# Reshaping an antibody interface on a Mesorhizobium nucleotidyltransferase domain

Target, from a Mesorhizobium sp. nucleotidyltransferase domain-containing protein: MKSRSLLQAAGVFEMIFACRVAGICSDWYVFGSVARGAQLPSDIDILCIVQKPGDVSAVYRASEVHLLRAPIHLRILSVENEASLNFIKRCSAVPLL

Starting antibody Fv: VH: QVQLQQSGAELVRAGSSVKMSCKASGYTSTAAAFNWVKQRPGQGLEWIGYIKTAHGSASYNEKFKGKTTLTVDRSSSTAYMQLRSLTSEDAAVYFCARQYVLRPGGIPILGISWGQGTTLTVSS VL: DIQMTQTTSSLSASLGDRVTISCRASQDVFAILNWYQQKPDGTVKLLIYYASDLHSGVPSRFSGSGSGTDYSLTISNLEHEDIATYFCQQTIQSPKTFGGGTKLEIK

Computed backbone of the complex, before any changes:
């Protein structure tokens, strides 16, 4: 899949790995133009869903250097927020892994 | 420590444009974000936007999208902000603030250094 | 947009006092919140990031706390150099909005 190569080059999987090493229970998705197959997106839209609301800041701490290095736009929701917003379905977000 | 030096005070006629700079010096990395902040006299702080040095990608407060353009020269570690179609509402002090991450011993520590501000006066 | 409210615009205290400055967000900001000090000469510096983490070089008499929508900055053992205006800022989403500021004066 061409999107996987783009995400790898931007360091998205390194970012996800850093959160896993930190012990954060999270699920990761891509949305926006990259999810729709764009070849040269201006931004890479990433969604992270955390089990515990207290882990939002932990995700940002683990992600900071990656967010500075690449044009990644990170959205973080709790499981409760996602259940209410249905963001995955409404934005056709594609799971990563 | 990273130090930020902003360009000098500006007196500019209404309707024209101005471009101001913010230069980072010291031990700087290429992975940083330059934020720009407006402060009118006696008032609070208003976030304008940022630009990331690694790829030149910018993000704007919607209020400022038609007013401002952010650019960066990575070779000189200098960020620029252009304001266009100046009015009296644009008269303010403009700060740059550089966000970066340090990893002493592998532990990430957030840093934000502020410039001294650039005073903009708009004449009619 | 997330609104950040500092209801106290001005606060007066004595040397050696303990003061607390409040900041309220219009929605949960998940502790993704900074505190800044602006001295009377206009210079600004970071005090606290992630609601409670002390920035390098900042005296330990400064501390931050809070969660959800309610956050605070505490200054213990107030010193003359602490005369400043204090701003909170959420950075969870754009626009990255500031509170209106709390000016600290010494009696």
């Amino acid at each position: 899949m061409k999107s996987r190569s783009l995400l790898q080059a931007a360091g998205v999987f390194e970012m996800i790995f850093a959160c896993r090493v930190a012990g954060i229970c999270s699920d990761w998705y891509v949305f926006g133009s990259v999810a729709r197959g764009a070849q040269l997106p201006s931004d890479i839209d990433i969604l992270c869903i955390v089990q515990k609301p207290g882990d939002v800041s932990a995700v940002y701490r683990a992600s900071e250097v990656h967010l500075l290095r690449a044009p990644i736009h990170l959205r973080i929701l709790s499981v409760e927020n996602e259940a209410s917003l249905n963001f995955i379905k409404r934005c056709s977000a594609v799971p990563l892994l | 420590q990273v130090q930020l030096q902003q360009s000098g005070a500006e007196l500019v006629r209404a309707g024209s444009s101005v471009k101001m700079s913010c230069k980072a010096s010291g031990y700087t990395s290429t992975a940083a974000a330059f934020n720009w902040v407006k402060q009118r006299p006696g008032q609070g702080l208003e976030w304008i936007g940022y630009i990331k040095t690694a790829h030149g990608s910018a993000s704007y407060n919607e209020k400022f999208k038609g007013k401002t353009t952010l650019t960066v020269d990575r070779s000189s570690s200098t960020a620029y902000m252009q304001l266009r179609s100046l009015t009296s509402e644009d008269a303010a002090v403009y700060f740059c603030a550089r966000q970066y991450v340090l990893r002493p011993g592998g532990i990430p520590i957030l840093g934000i250094s502020w410039g001294q501000g650039t005073t903009l006066t708009v004449s009619s | 947009d997330i609104q950040m409210t500092q209801t106290t615009s001005s606060l007066s205290a004595s040397l050696g006092d303990r003061v607390t400055i409040s900041c309220r967000a219009s929605q949960d900001v998940f502790a993704i919140l900074n505190w800044y000090q602006q001295k009377p000469d206009g210079t600004v510096k970071l005090l606290i990031y992630y609601a409670s983490d002390l920035h390098s070089g900042v005296p330990s008499r400064f501390s931050g706390s809070g969660s959800g929508t309610d956050y605070s900055l505490t200054i213990s053992n107030l010193e003359h150099e602490d005369i400043a205006t204090y701003f909170c800022q959420q950075t969870i989403q754009s626009p990255k909005t500031f509170g209106g500021g709390t000016k600290l004066e010494i009696k």

The site centered on the target's helical stretch from V56 to R69, the loop at A70 and P71, and the strand that follows. The light chain covered target V56 to E64, and the heavy chain covered E64 to I72. Residues are numbered sequentially along each chain.

All structures and binding outcomes here were computed, not measured. Each design was built on and compared with the working design, the best so far, which was initially the starting Fv.

## The helix and its flanks

The design with heavy-chain A54F + Y100K and light-chain I32G was expected to bind far less avidly than the working design. It yielded no reliable complex. Heavy-chain A54 had rested on target R69 and Y100 had grazed target L68, while light-chain I32 lay against target S57 and Y60. Glycine cannot supply that packing, but the three swaps could not be judged separately.

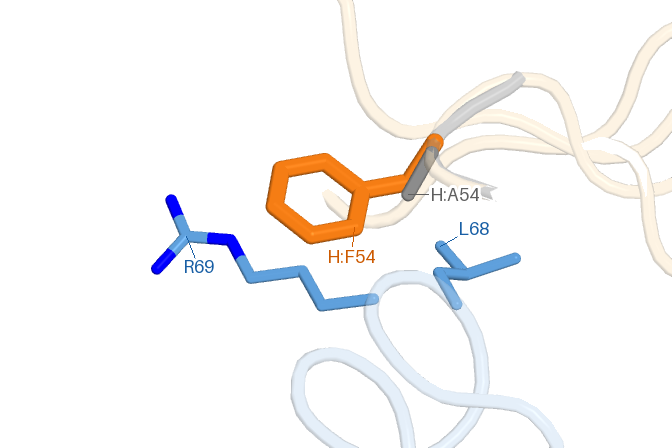
Heavy-chain A54F near target L68 and R69, with the old side chain gray, the new one orange and target residues blue. Only one of the repeated predictions is pictured each time, with dashes for its possible hydrogen bonds; the text counts only contacts that most of the models share.

For heavy-chain R103V with light-chain Y50R + D53N, the predicted outcome was a large loss of affinity. The model could not settle on a binding mode. Heavy-chain R103 had only brushed target V65, but light-chain Y50 had packed against target Y60, R61 and E64 and hydrogen-bonded to E64, and D53 had formed a salt bridge with R61. Removing an acid and adding a base beside that arginine plausibly turned attraction into repulsion.

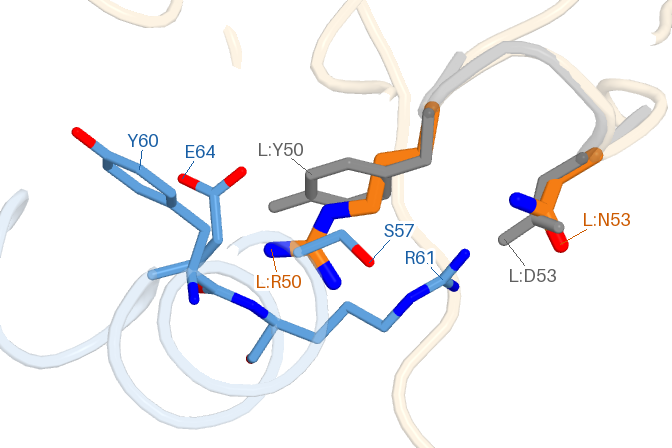
Light-chain Y50R + D53N overlaid on the earlier pose, with target S57, Y60, R61 and E64.

Heavy-chain A54W + L110R with light-chain F30L weakened predicted affinity. Heavy-chain W54 and light-chain L30 kept their predecessors' partners, target R69 and V56. Heavy-chain R110 gained a salt bridge to target E64 and a hydrogen bond to the R61 backbone, but sat close to R61's positive charge, which may have offset the benefit. Light-chain I92 also lost its packing against target Y60.

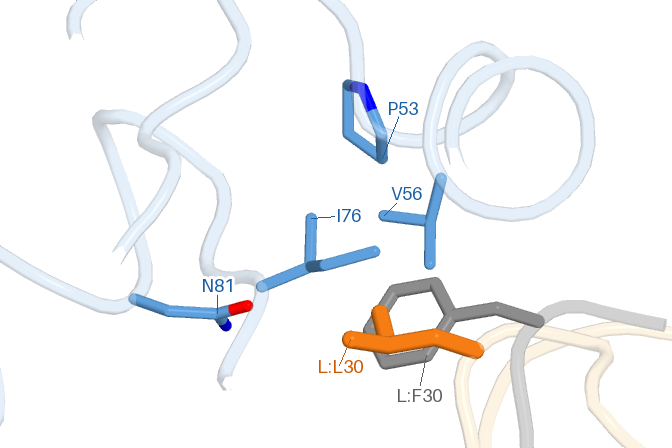
Light-chain F30L with target P53, V56, I76 and N81.

With heavy-chain A32I and light-chain I32V + Y50F, modelled binding fell sharply. No dependable structure emerged. Heavy-chain A32 had been at the fringe of target L68. The light-chain swaps look conservative, yet valine shortens the side chain facing target S57 and Y60, and phenylalanine lacks the hydroxyl needed to bond with target E64. Any of the three could have contributed.

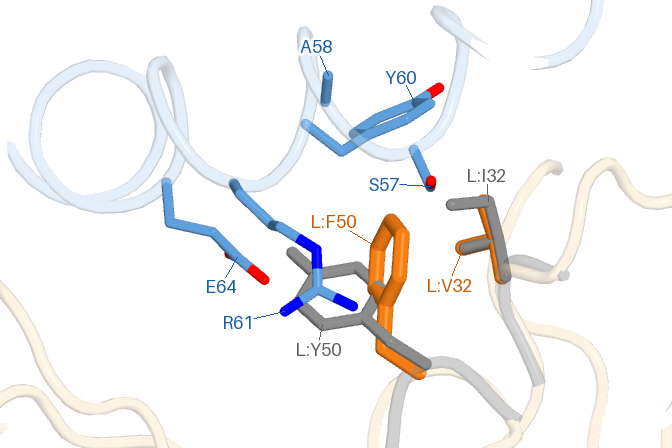
Light-chain I32V + Y50F superimposed on the earlier pose, with target S57, A58, Y60, R61 and E64.

The variant carrying heavy-chain S57V and light-chain D53N + I92L was computed to bind far less strongly than the working design. Its placement was uncertain. Heavy-chain S57 had lain just within reach of target D43 and P71, and light-chain I92 had met target Y60 through both side chain and backbone. Light-chain D53N again removed the charge paired with target R61, making it a suspect, though it was never tested alone.

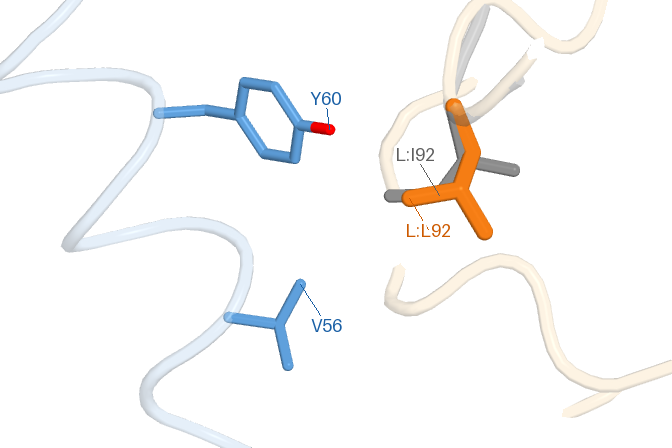
Light-chain I92L laid over the earlier pose, with target V56 and Y60.

The design with heavy-chain S57L and light-chain F30Y + Y50S was expected to bind much less avidly. It gave no trustworthy contacts to inspect. The heavy-chain swap added bulk near target D43 and P71, and light-chain F30Y added a hydroxyl to the ring touching target V56. Light-chain Y50S removed a ring spanning three target helix residues, a likely cost, since serine is too short to cover them.

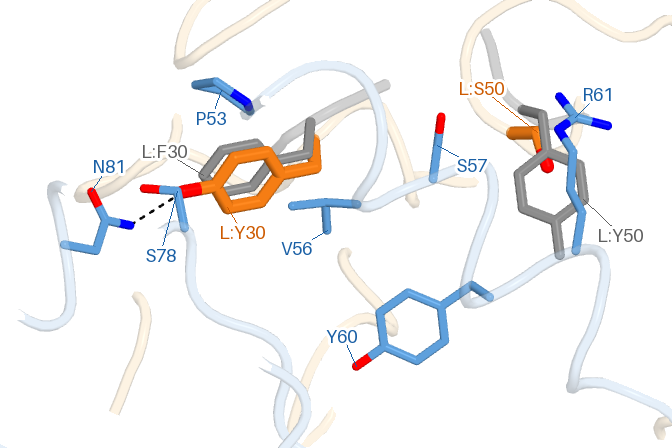
Light-chain F30Y + Y50S with target P53, V56, S57, Y60, R61, S78 and N81.

For light-chain F30L alone, the prediction was a loss of affinity. Leucine still touched target V56, and light-chain I32 and Y50 even picked up packing against target V56 and S57, respectively. The contacts did not explain the decline, but a short, branched side chain may cover this hydrophobic spot less well than a ring.

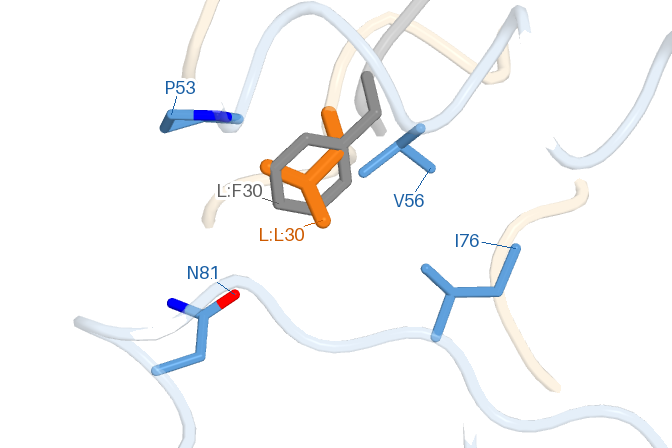
The single light-chain F30L swap with target P53, V56, I76 and N81.

## The loop after the helix and the light-chain edge

Heavy-chain H55N + V101A improved predicted affinity. N55 kept histidine's hydrogen bond to the target R69 backbone and its packing on A70, while heavy-chain S57 took over the contact with target P71. Heavy-chain A101 touched target V65 as well as E64. Smaller side chains may have let the loops settle closer, although neither swap was isolated. This became the working design.

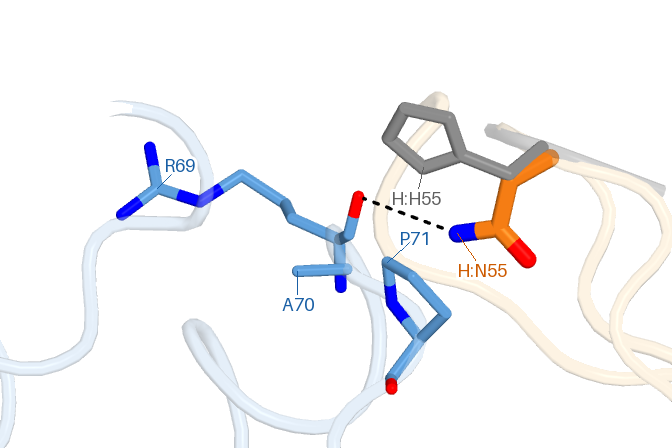
Heavy-chain H55N with target R69, A70 and P71.

With heavy-chain K52W and light-chain F30L, modelled binding dropped steeply. The complex could not be placed reliably. Heavy-chain K52 had hydrogen-bonded to the backbone of target L67, A70 and I72. Lysine's charged tip suits the carbonyls exposed where a helix ends, and tryptophan cannot reproduce that network. The light-chain swap, already unfavorable alone, removed a ring that by now touched both target P53 and V56.

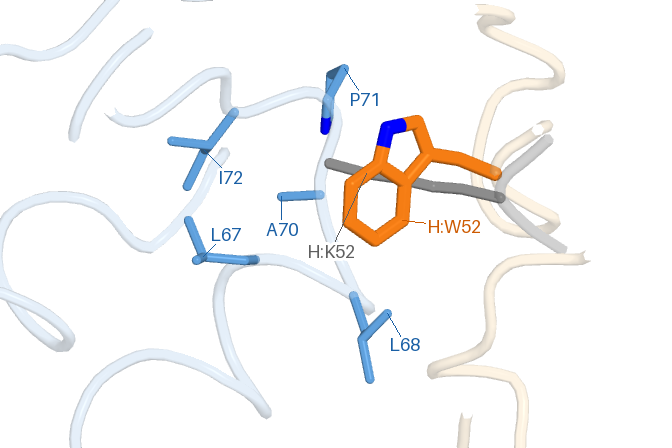
Heavy-chain K52W overlaid on the earlier pose, with target L67, L68, A70, P71 and I72.

The heavy-chain T30H and light-chain I32Y variant was computed to bind far less strongly than the working design. No credible binding mode was found. Heavy-chain T30 had only skimmed target L68, whereas light-chain I32 fitted against target S57 and Y60. Tyrosine may have crowded that space. Smaller replacements there had also accompanied steep declines, hinting at a narrow size preference, though always alongside other swaps.

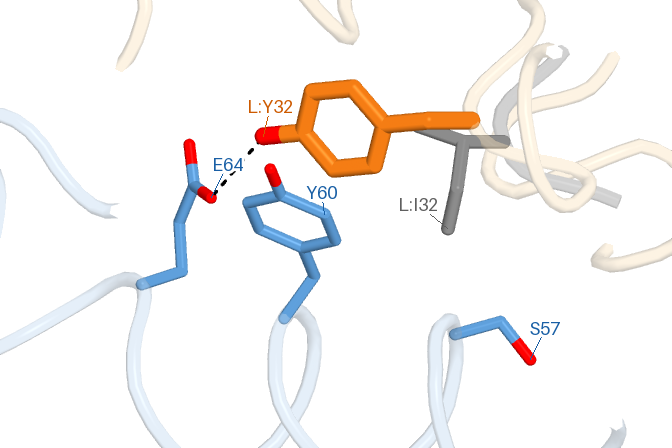
Light-chain I32Y with target S57, Y60 and E64.

The design with light-chain F30M was expected to bind about as avidly as the working design. Methionine kept target V56 but lost P53, and light-chain I92 lost its packing on target Y60. In exchange, light-chain I32 reached target V56, light-chain Y50 reached S57, and heavy-chain L110 reached R61. A long, flexible side chain may substitute for the ring better than leucine does, although the two were tested in different backgrounds. F30 stayed.

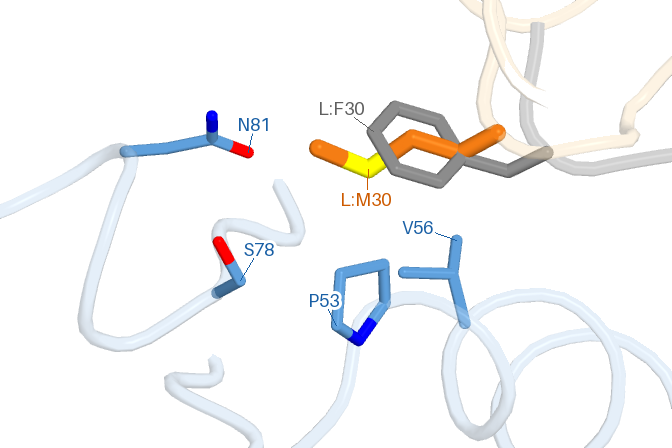
Light-chain F30M with target P53, V56, S78 and N81.

## CDR-L3 and the target strand

For heavy-chain T30D + L110V with light-chain I92Y, the predicted outcome was a gain of affinity. Light-chain Y92 kept the backbone hydrogen bond and packing with target Y60, added packing on V56, and hydrogen-bonded to the I76 backbone. Tyrosine thus bridged helix and strand, a plausible source of the gain, though not an isolated one.

Heavy-chain D30 remained peripheral, near target L68 and R69, V110 still touched target E64, and Q99 gained packing on target L68. All three swaps entered the working design.

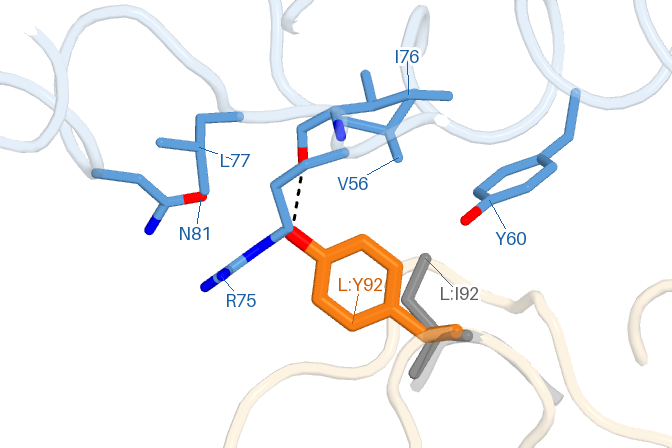
Light-chain I92Y with target V56, Y60, R75, I76, L77 and N81.

Heavy-chain L102Y with light-chain Q93D left predicted affinity about where it was. Heavy-chain Y102 grazed target V65, as leucine had. Light-chain D93 turned a marginal contact with target R75 into a salt bridge, but exposed charge pairs often repay little more than the cost of shedding water. Neither swap was kept.

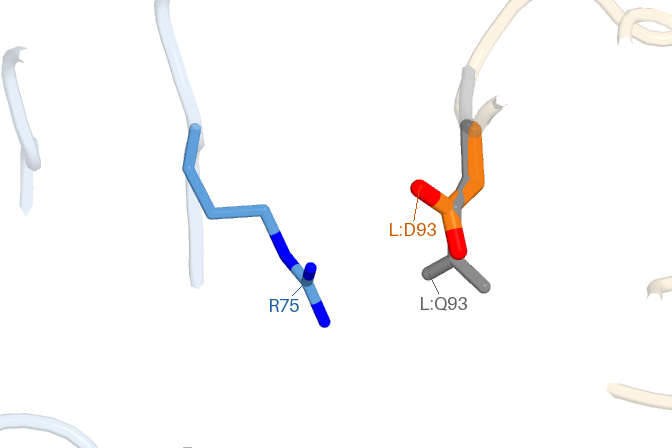
Light-chain Q93D with target R75.

With light-chain T91R, modelled binding went up. Both threonine and arginine made only glancing contact with target Y60, so direct contacts did not explain the gain. An effect on loop shape or longer-range electrostatics was possible. R91 joined the working design.

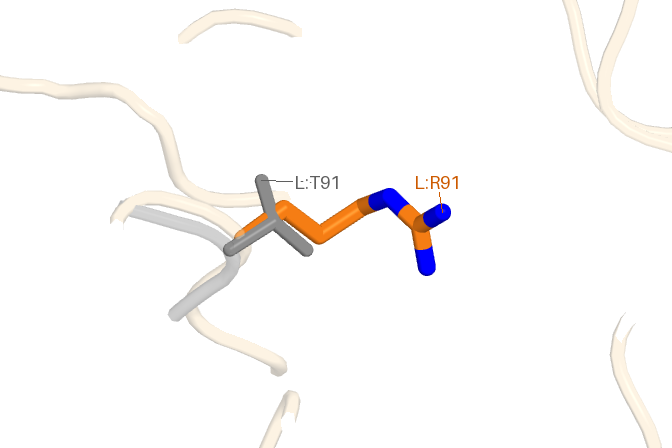
Light-chain T91R, with no target residue close enough to be drawn.

## CDR-H2 and the CDR3 loops

The heavy-chain K52N variant was computed to bind less strongly than the working design. Asparagine hydrogen-bonded to the backbone of target L67 and L68, but gave up lysine's bonds to A70 and I72 and its packing on L68. Together with the tryptophan result, this suggested that the position needs lysine's reach and charged tip.

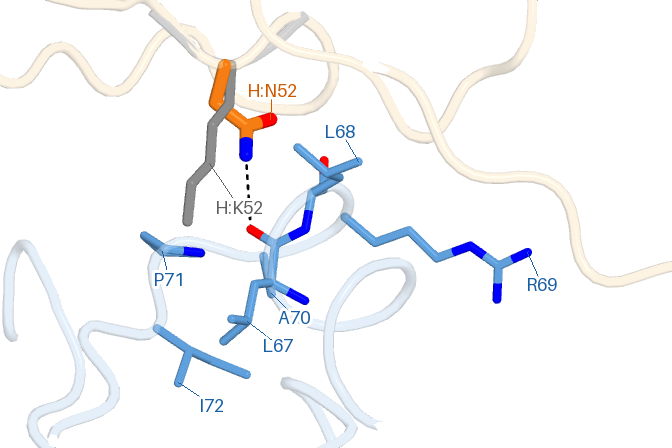
Heavy-chain K52N with target L67, L68, R69, A70, P71 and I72.

The design with heavy-chain S57V and light-chain Y92F was expected to bind less avidly. Both swaps removed a hydroxyl. Heavy-chain S57 had by now formed a hydrogen bond to target D43, which valine could not make, and neighboring N55 lost its bond to the target R69 backbone. Light-chain F92 held on to target Y60 but lost V56 and I76. Either swap could have been costly.

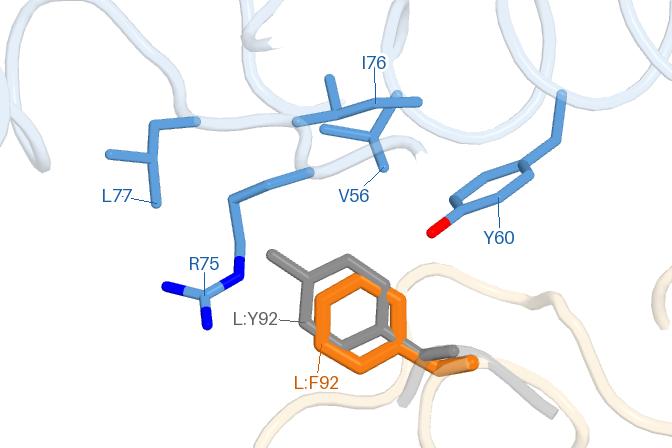
Light-chain Y92F with target V56, Y60, R75, I76 and L77.

For light-chain Y92D, the prediction was a loss of affinity. Aspartate retained the backbone hydrogen bond to target Y60 and formed a salt bridge with R75, but surrendered the packing on V56 and Y60 and the bond to I76. As a lone swap, it showed that the model preferred tyrosine here even to a new charge pair.

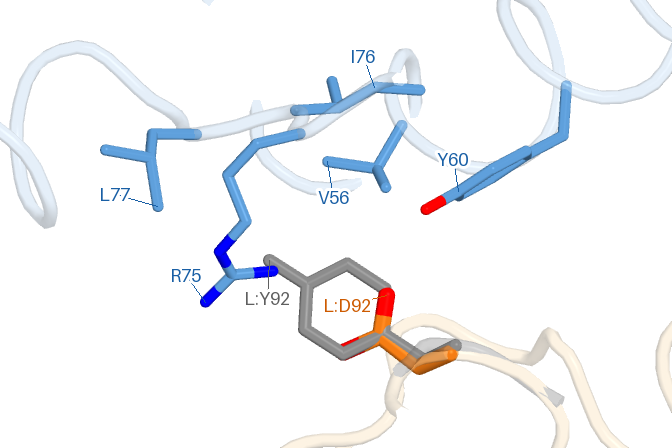
Light-chain Y92D with target V56, Y60, R75, I76 and L77.

Heavy-chain R103I with light-chain Y92F weakened predicted affinity. Heavy-chain R103 had come to hydrogen-bond with the target A62 backbone, and isoleucine traded this for packing on target V65. Light-chain F92 kept its contacts with target V56 and Y60 this time, losing only the bond to I76. Both phenylalanine designs pointed to a role for the hydroxyl, but each carried a second swap.

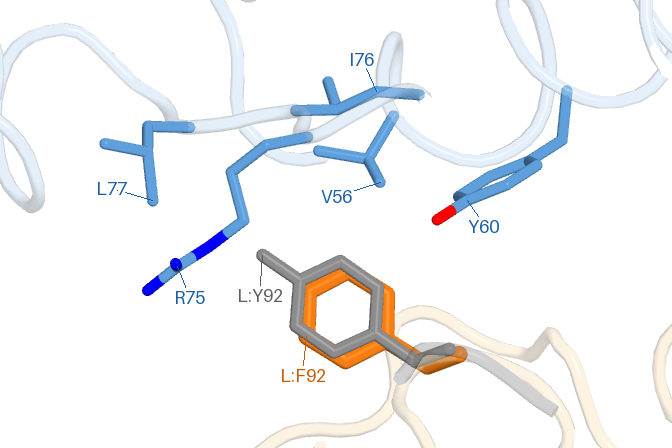
Light-chain Y92F in this design, with target V56, Y60, R75, I76 and L77.

## What the target wants from a binder

The best design overall carried heavy-chain T30D + H55N + V101A + L110V and light-chain T91R + I92Y. It was predicted to bind far more strongly than the starting Fv, with a confidently modelled interface.

Final sequence: VH: QVQLQQSGAELVRAGSSVKMSCKASGYTSDAAAFNWVKQRPGQGLEWIGYIKTANGSASYNEKFKGKTTLTVDRSSSTAYMQLRSLTSEDAAVYFCARQYALRPGGIPIVGISWGQGTTLTVSS VL: DIQMTQTTSSLSASLGDRVTISCRASQDVFAILNWYQQKPDGTVKLLIYYASDLHSGVPSRFSGSGSGTDYSLTISNLEHEDIATYFCQQRYQSPKTFGGGTKLEIK

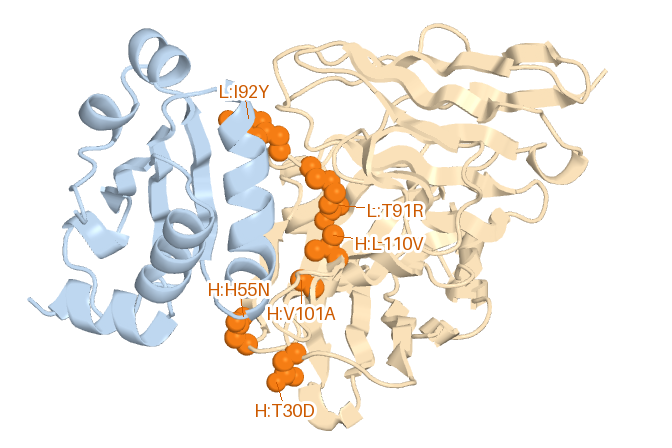
The whole final complex, with the target pale blue, the binder pale orange and side chains that differ from the start as orange spheres.

On the heavy chain, the predictions favored lysine at 52 to engage the target backbone at L67, A70 and I72, supported by compact polar residues at 55 and 57. Around target E64 and V65, they favored small side chains at heavy-chain 101 and 110, with Q99 and R103 supplying hydrogen bonds, though none of these was tested alone.

On the light chain, they favored tyrosine at 92 to link target V56 and Y60 with the I76 backbone, phenylalanine or methionine at 30, and, for unclear reasons, arginine at 91. Light-chain I32 against target S57 and Y60, Y50 bonded to E64, and D53 paired with R61 appeared worth preserving, since every combination that altered them fared far worse.

The predictions argued against replacing heavy-chain K52, putting leucine at light-chain 30, and probably against placing positive charge beside target R61. New salt bridges to target R75 brought no evident benefit. The favored side chains combined close packing with well-placed hydrogen bonds, often to the target's backbone.